Engineer: The target is a DUF2190 domain-containing protein from Pseudomonadota, with the sequence MANPGFIKTYDAGAAITPYTIVKFTGTDFQVIPAAAVGDSLAGVTTEIASNSGERVDVVHSGCAYVQAGGTIAAGDPITTNASGQAVKAAPASGANNNCIGRARQSAVSGDVFEVLLDFFTLQG

The starting antibody Fv, numbered sequentially along each chain, is VH: QVQLQQSGAELARPGASVKLSCKASGYSFTLSSISWVKQRTGQGLEWIGENDLLSGNLYHNEKFRGKATLTADKSSSTAYVQLSSLTSEDSAVYFCARRELLTSDVYWGQGTLVTVSA VL: DVLMTQTPLSLPVSLGDQASISCRSSQSFGESRAKAGLEWYLQKPGQSPKLLIYKLSNRASGVPDRFSGSGSGTDFTLKISRVEAEDLGVYYCFQRIENPQTFGGGTKLEIK

This is the structural model for those sequences.
């Protein structure tokens, strides 16, 4: 495991694959895969997959591994695609992307790479 | 050590189908992706597609859509490519390649020769 | 599709020579998306390809330091500082940045 700071356990509101960006659902202590750049991003899951209704560990701080859903350069601000995979945030003019942090290494789609978690909103 | 063992040579008639296998040994089958690569005799390498075993996503070269169908059986650590409606153009060696998603290590199978003749 | 064009097609060398193989992509991969997915493979006769270089310039495990990769934009190069007999075979560049992933046409490194 990368050097995580803070990990908490949640209820999985859907099936969640390993190394996936998750969002809060609005139900207390429940997460599902993130799907949109405006989602309330909670963090990244670990190497363990979870079925709906199971417990899932979410990395909130430090460094976490995440699967890329596109080409990433080191230092890129990281947000989610429709499947909870990491993509470079590129908000349109005046739009906001919620970010989980910045890439520590380059990656292409499918690679698992390290993100330094530090949540912020990026405005185009 | 990570090893990829591919199924044996296939001799098929035009119009038939064959299903090639690629069995991984070692750990972390599901933390990897499996690519399939075609090489006709004396020619270069051509990417067919990729099965991302972590996400479950399949990626296809559109040239091979309808020709090549990629599947996997996680319980047996085996990836498959099924080649349909065979023609002489499908005669080639077919390689599988396993990429470890965390390390970028790549391991190749030994290749499977497919010969299509009337 | 991103076309990867290798030159030369054949590269005759003497053992101990420096060799340089070129690969050009049909489109730039962009400044911020640099060479995260550019790779080089060696295929010896009768063998499977083996990864030499990944992420443009990183040597794969067990690859000697006489191999180096470099490049930017559309132009990429594999260099071999001192060719040894075990280096002979066909070299392929490969990009996994855009789907479909594509190989170059190959460069045969052979003895003069």
């Amino acid at each position: 495991m990368a050097n995580p700071g803070f990990i908490k356990t949640y209820d999985a509101g859907a099936a969640i694959t390993p190394y996936t960006i998750v969002k809060f659902t609005g139900t207390d202590f429940q997460v599902i895969p993130a799907a949109a750049v405006g989602d309330s991003l909670a963090g990244v899951t670990t190497e363990i997959a979870s079925n709906s209704g199971e417990r899932v560990d979410v990395v909130h701080s430090g460094c976490a591994y995440v699967q890329a859903g596109g080409t990433i350069a080191a230092g890129d601000p990281i947000t989610t695609n429709a499947s909870g995979q990491a993509v470079k945030a590129a908000p349109a003019s005046g739009a906001n992307n919620n970010c989980i942090g910045r890439a520590r290494q380059s990656a292409v789609s499918g690679d698992v790479f390290e993100v330094l978690l530090d949540f912020f909103t990026l405005q185009g | 050590q990570v090893q990829l063992q591919q199924s044996g040579a296939e001799l098929a008639r035009p119009g038939a189908s064959v299903k090639l296998s690629c069995k991984a040994s070692g750990y972390s089958f599901t933390l990897s992706s499996i690519s399939w690569v075609k090489q006709r005799t004396g020619q270069g390498l051509e990417w067919i597609g990729e099965n991302d075993l972590l996400s479950g996503n399949l990626y296809h070269n559109e040239k091979f859509r309808g020709k090549a169908t990629l599947t996997a059986d996680k319980s047996s650590s085996t990836a498959y490519v099924q080649l349909s409606s065979l023609t002489s153009e499908d005669s080639a060696v077919y390689f599988c390649a396993r990429r470890e998603l965390l390390t970028s290590d790549v391991y190749w199978g030994q290749g499977t020769l497919v010969t299509v003749s009337a | 599709d991103v076309l990867m064009t290798q030159t030369p097609l054949s590269l005759p060398v003497s053992l101990g020579d420096q060799a340089s193989i070129s690969c050009r992509s049909s489109q730039s991969f962009g400044e911020s998306r640099a060479k995260a997915g550019l790779e080089w493979y060696l295929q010896k006769p009768g063998q499977s390809p083996k990864l030499l270089i990944y992420k443009l310039s990183n040597r794969a495990s067990g690859v000697p330091d006489r191999f180096s990769g470099s490049g930017s934009g559309t132009d990429f190069t594999l260099k071999i500082s001192r060719v040894e007999a075990e280096d002979l075979g066909v070299y392929y560049c490969f990009q996994r940045i855009e789907n479909p992933q594509t190989f170059g046409g190959g460069t045969k490194l052979e003895i003069k």

Analyst: Every structure and binding outcome here is computed, and none is measured experimentally.

Engineer: The first variant takes light serine 32 to leucine, alanine 36 to tyrosine and lysine 55 to glutamine. What do the original residues touch?

Analyst: Ser32 grazes target Ala73, Ala36 rests on target Ala107, and Lys55 hydrogen-bonds to the target's Ser106 backbone. The variant is predicted to bind far worse. It has no reliable pose, and the three effects cannot be separated.

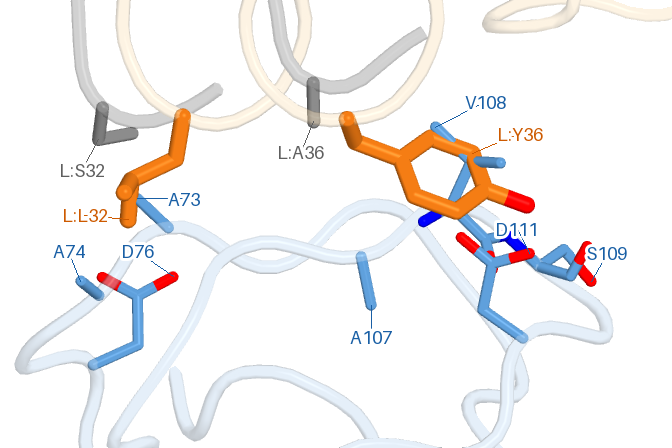
Light alanine 36 to tyrosine and serine 32 to leucine, overlaid on the earlier pose near target Ala73 and Ala107, with old side chains gray, new ones orange and target residues blue. In every panel, a dashed line is a polar contact in that particular model; a bond that most other predictions lack is treated as absent in the text.

Engineer: What about heavy leucine 31 to phenylalanine, heavy arginine 99 to valine and light isoleucine 97 to leucine?

Analyst: The originals only brush the target: Leu31 at Tyr19, Arg99 at Asp111, and Ile97 at Thr71 and Val108. Together the mutations are predicted to be very harmful, leaving no dependable pose. Such faint contacts do not explain the loss.

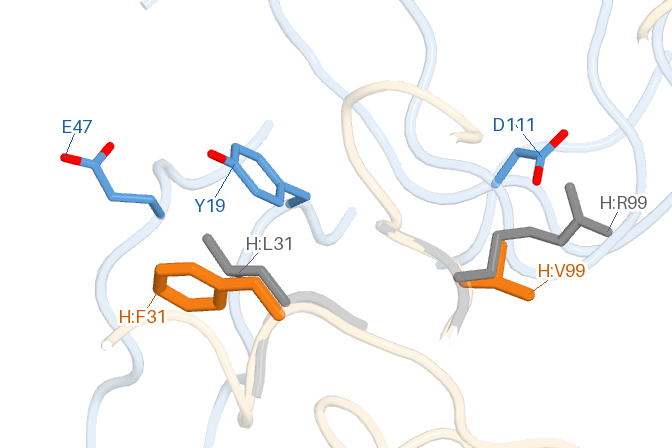
Heavy leucine 31 to phenylalanine and arginine 99 to valine, overlaid on the earlier pose near target Tyr19 and Asp111.

Engineer: And light lysine 55 to asparagine alone, at the hydrogen bond to target Ser106?

Analyst: It is predicted to bind far worse, with no trustworthy pose. Asparagine is shorter and uncharged, so it probably cannot replace lysine's bond to that backbone.

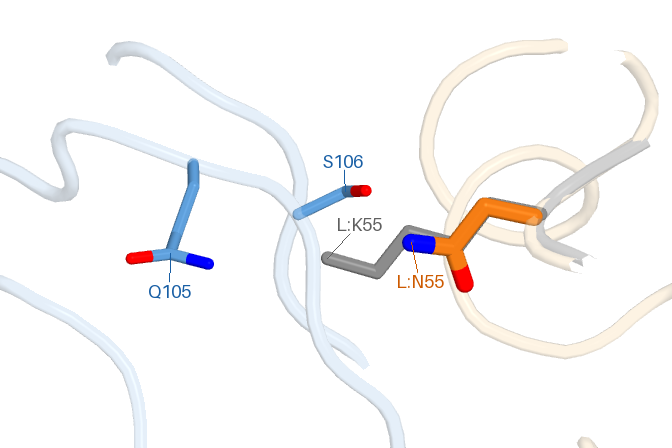
Light lysine 55 to asparagine, overlaid on the earlier pose beside target Gln105 and Ser106.

Engineer: How do heavy leucine 102 to arginine and serine 104 to histidine fare?

Analyst: In CDR-H3, Leu102 lies against target Tyr65 and Val112, while Ser104 has no consistent partner. The pair is predicted to be helpful and joins the best design so far. Arg102 keeps both contacts, His104 meets target Asp111, and the light Lys35 backbone gains a hydrogen bond to target Ser106. Arginine's long stem plausibly stands in for leucine, though either mutation could supply the gain.

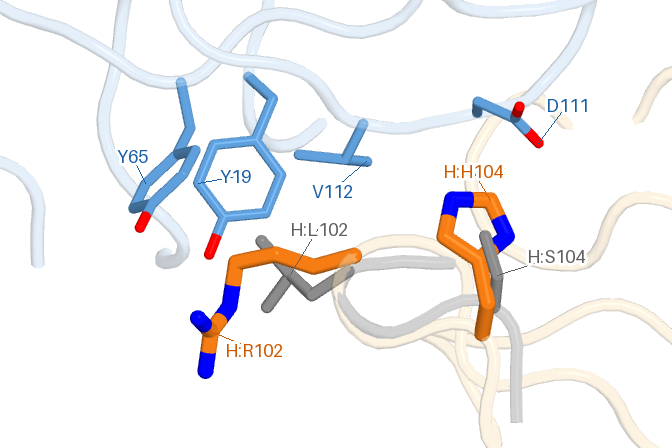
Heavy leucine 102 to arginine and serine 104 to histidine, with target Tyr65, Asp111 and Val112.

Engineer: On that background, what of heavy asparagine 57 to serine, heavy leucine 101 to isoleucine and light serine 32 to isoleucine?

Analyst: Asn57 skims target Gln85, and Ser32 target Ala73. Leu101 contacts target Asp111 and Val112, bonding backbone to backbone with the latter. This variant is predicted to bind much worse, and its pose is uncertain. Isoleucine branches near the backbone and might disturb that pairing, but it is not isolated here.

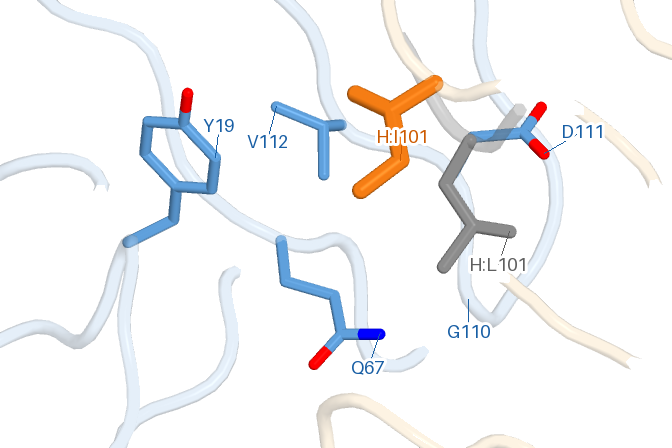
Heavy leucine 101 to isoleucine, overlaid on the earlier pose near target Asp111 and Val112.

Engineer: Heavy Tyr59, in CDR-H2, just reaches target Ser109. What does tyrosine 59 to leucine do?

Analyst: The mutation is predicted to be harmless, but brings no gain and is not kept. Leucine makes no lasting target contact, suggesting the ring contributes little.

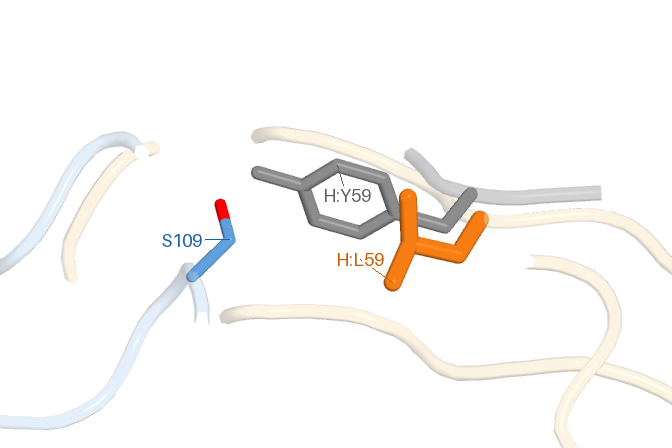
Heavy tyrosine 59 to leucine, with target Ser109.

Engineer: Suppose we combine heavy leucine 101 to tryptophan with light alanine 36 to leucine?

Analyst: Leu101 sits on target Asp111 and Val112, and Ala36 now touches target Ser106 and Ala107. The combination is predicted to be severely harmful. No credible pose emerges; added bulk at either site could be responsible.

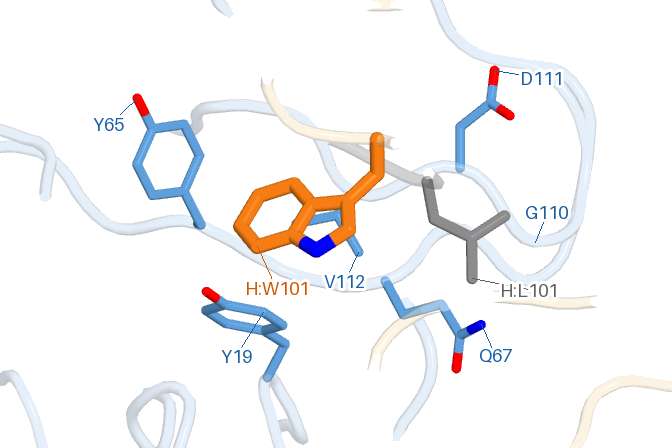
Heavy leucine 101 to tryptophan, overlaid on the earlier pose near target Tyr65, Asp111 and Val112.

Engineer: How about heavy leucine 31 to phenylalanine, heavy leucine 101 to arginine and light isoleucine 97 to phenylalanine?

Analyst: Leu31 now leans on target Pro18, Leu101 pairs with target Val112, and Ile97 grazes target Thr71 and Val108. The variant is predicted to bind about equally well and is set aside. Phe31 covers target Thr17, Pro18 and Ala49. Arg101 keeps the pairing and bonds to the target's Gly110 backbone, while the Phe97 backbone bonds to target Thr71. These gains may be offset by two lost hydrogen bonds, heavy Asp52 to target Gln67 and light Lys35 to target Ser106.

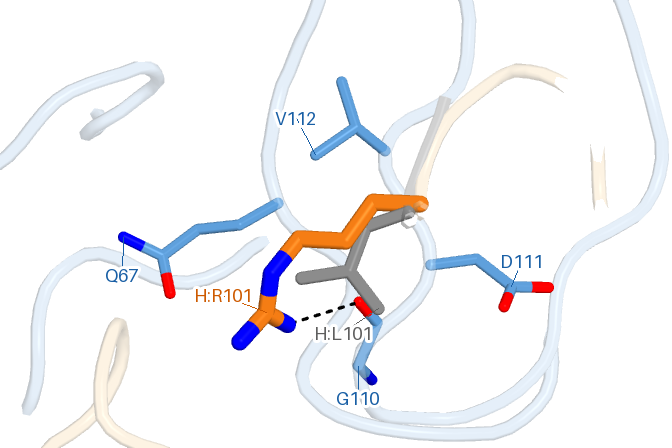
Heavy leucine 101 to arginine, with target Gly110, Asp111 and Val112.

Engineer: What happens with light glycine 37 to alanine and lysine 55 to valine?

Analyst: Gly37 lightly touches target Val108, and Lys55 holds the target's Ser106 backbone. The pair is predicted to bind far worse, without a reliable pose. Valine's side chain cannot hydrogen-bond, which fits a need for lysine, although Ala37 may contribute.

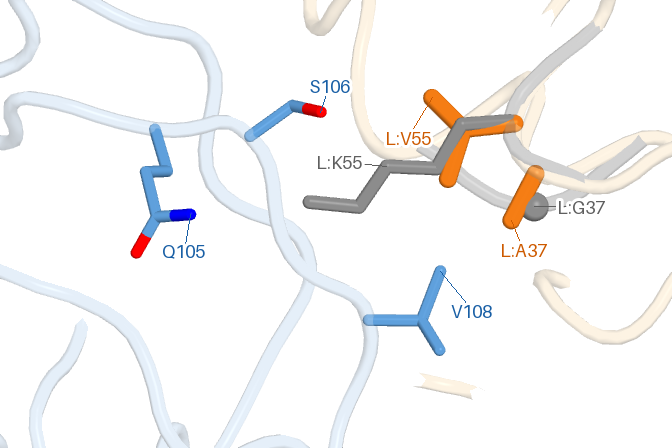
Light lysine 55 to valine and glycine 37 to alanine, overlaid on the earlier pose near target Ser106 and Val108.

Engineer: And heavy leucine 54 to phenylalanine with leucine 101 to isoleucine?

Analyst: Leu54 nestles against target Pro18, Tyr19 and Gln67, and Leu101 against target Asp111 and Val112. These mutations are predicted to be very harmful, and the pose is unresolved. Ile101 recurs in a poor variant, but crowding by Phe54 is also plausible.

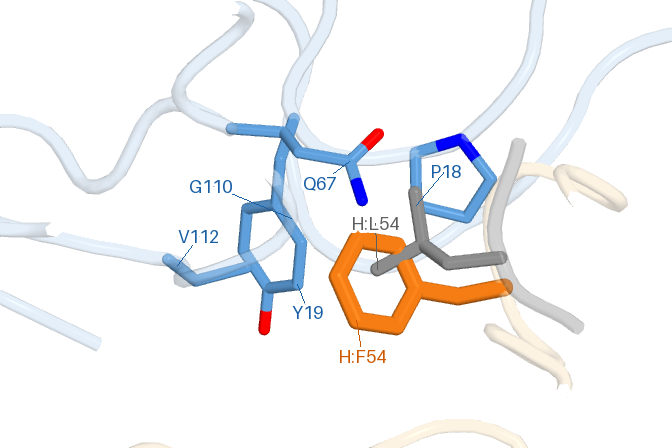
Heavy leucine 54 to phenylalanine, with target Pro18, Tyr19 and Gln67.

Engineer: Heavy Arg102 lies on target Tyr65 and Val112. What about arginine 102 to tryptophan?

Analyst: That is predicted to bind much worse. Tryptophan adds target Tyr19, heavy Ser55 and Asn57 bond to target Gln85, and light Ser32 settles on target Ala73. However, heavy Leu101 loses its backbone pairing, heavy His104 leaves target Asp111, and heavy Leu31 leaves target Pro18. The large ring probably shifts CDR-H3, costing more than the new contacts repay.

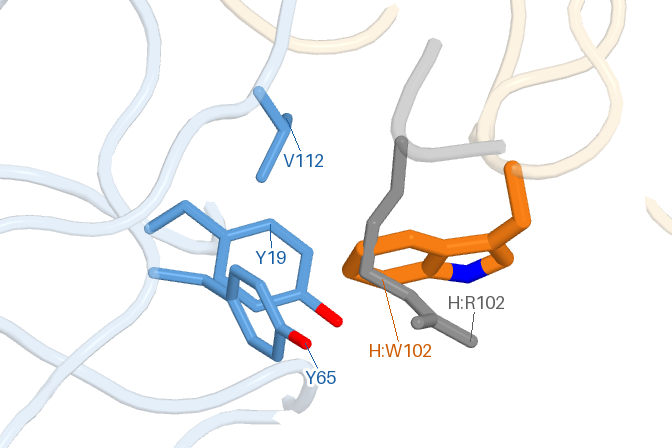
Heavy arginine 102 to tryptophan, with target Tyr19, Tyr65 and Val112.

Engineer: What comes of heavy aspartate 52 to proline, serine 55 to asparagine and arginine 102 to alanine?

Analyst: Asp52 hydrogen-bonds to target Gln67, Ser55 brushes target Gln67 and Gln85, and Arg102 covers target Tyr65 and Val112. The set is predicted to be strongly harmful. Asn55 takes over the Gln67 bond from position 52, and heavy Tyr59 bonds to the target's Gly110 backbone, but Ala102 retains only Tyr65. The heavy Leu101 pairing and His104 contact vanish again, suggesting that they matter.

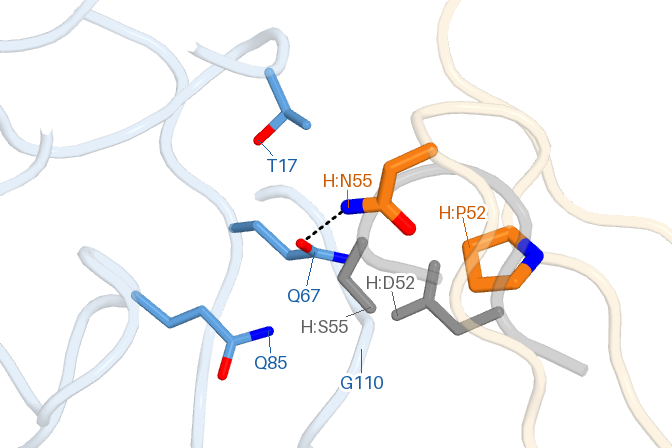
Heavy serine 55 to asparagine and aspartate 52 to proline, with target Thr17, Gln67 and Gly110.

Engineer: In CDR-L1, light Arg33 rests on target Thr71. How does arginine 33 to asparagine do?

Analyst: It is predicted to bind better and becomes the best design so far. Asparagine keeps the contact, and heavy Arg102 gains a hydrogen bond to target Tyr65. A compact, neutral residue may let the antibody seat better, though the local contacts do not show why.

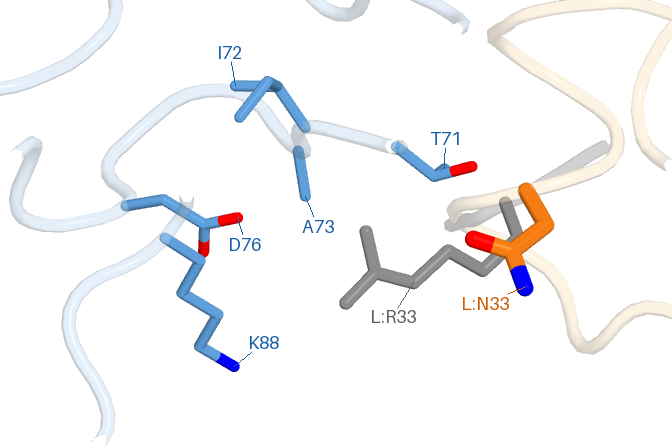
Light arginine 33 to asparagine, with target Thr71, Ile72 and Ala73.

Engineer: Then light asparagine 33 to histidine, at the same spot against target Thr71?

Analyst: This is predicted to be harmless, with no advantage, so asparagine stays. Histidine also touches Thr71, and it too is shorter than arginine and mostly uncharged, which may be enough.

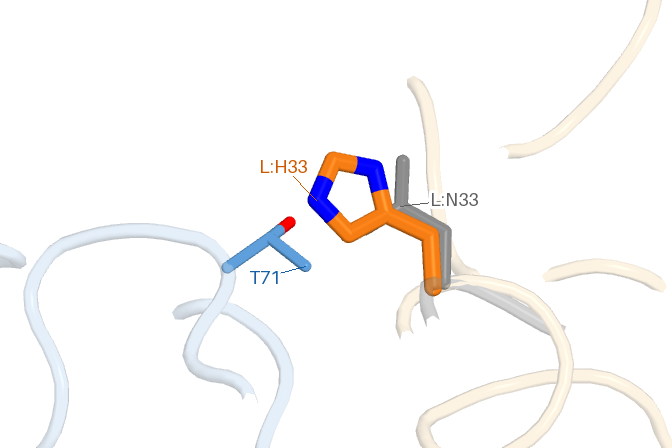
Light asparagine 33 to histidine, with target Thr71.

Engineer: What about heavy leucine 31 to phenylalanine, aspartate 52 to asparagine and tyrosine 59 to leucine?

Analyst: Leu31 contacts target Pro18, Asp52 bonds to target Gln67, and Tyr59 grazes target Ser109. The trio is predicted to be helpful, and all three carry forward. Phe31 spreads over target Pro18, Tyr19 and Glu47. Asn52 bonds instead to the target's Gly110 backbone, plausibly because its amide can donate to a carbonyl. Leu59 has no stable contact and was neutral alone, so the other two are likelier contributors, though neither is isolated.

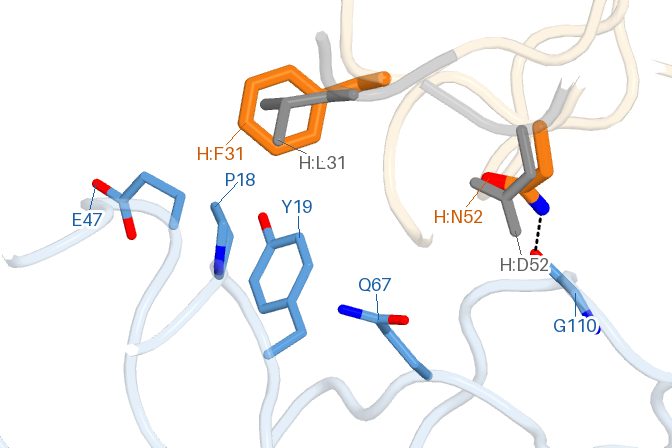
Heavy leucine 31 to phenylalanine and aspartate 52 to asparagine, with target Pro18, Tyr19, Glu47 and Gly110.

Engineer: Light Ala36 sits against target Ala107. What does alanine 36 to tryptophan do?

Analyst: The variant is predicted to bind worse and is dropped. Tryptophan contacts target Ala73 and Ser106 instead. Light Lys55 gains a bond to that serine, but light Lys35 loses its backbone bond there. The site probably suits a small residue, consistent with the earlier variants containing tyrosine or leucine.

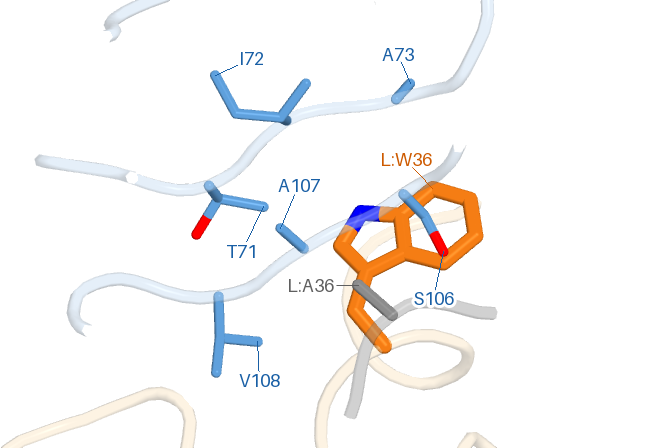
Light alanine 36 to tryptophan, with target Ala73, Ser106 and Ala107.

Engineer: Which design is best overall?

Analyst: The one with heavy Phe31, Asn52, Leu59, Arg102 and His104, plus light Asn33. It is predicted to bind far better than the start, with a confidently modelled interface. Its sequence is VH: QVQLQQSGAELARPGASVKLSCKASGYSFTFSSISWVKQRTGQGLEWIGENNLLSGNLLHNEKFRGKATLTADKSSSTAYVQLSSLTSEDSAVYFCARRELRTHDVYWGQGTLVTVSA VL: DVLMTQTPLSLPVSLGDQASISCRSSQSFGESNAKAGLEWYLQKPGQSPKLLIYKLSNRASGVPDRFSGSGSGTDFTLKISRVEAEDLGVYYCFQRIENPQTFGGGTKLEIK

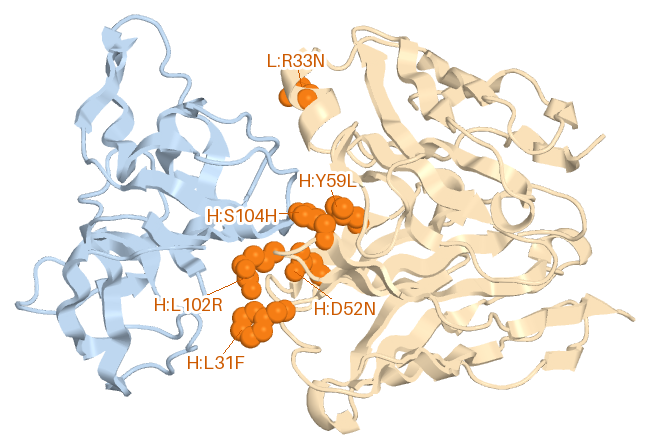
The final complex, with the target pale blue, the binder pale orange and side chains differing from the start as orange spheres.

Engineer: So what does this target want from a binder?

Analyst: The predictions favor a close fit along target Ser106 to Val112. On the heavy chain, that means Leu101 pairing with the Val112 backbone, long, flexible Arg102 across Tyr65 and Val112, His104 against Asp111, and Asn52 bonding to Gly110. Hydrophobic Phe31 and Leu54 cover the patch around target Pro18.

On the light chain, they favor Lys55 and the Lys35 backbone holding target Ser106, a small residue at 36, and asparagine or histidine at 33. Arg96, never varied, forms a salt bridge with target Asp111.

They argue against replacing light Lys55, or placing tryptophan at light 36 or heavy 102. Isoleucine and tryptophan at heavy 101 are suspect too, though seen only in combinations. Extra contacts appear to be a poor trade when they displace the backbone hydrogen bonds.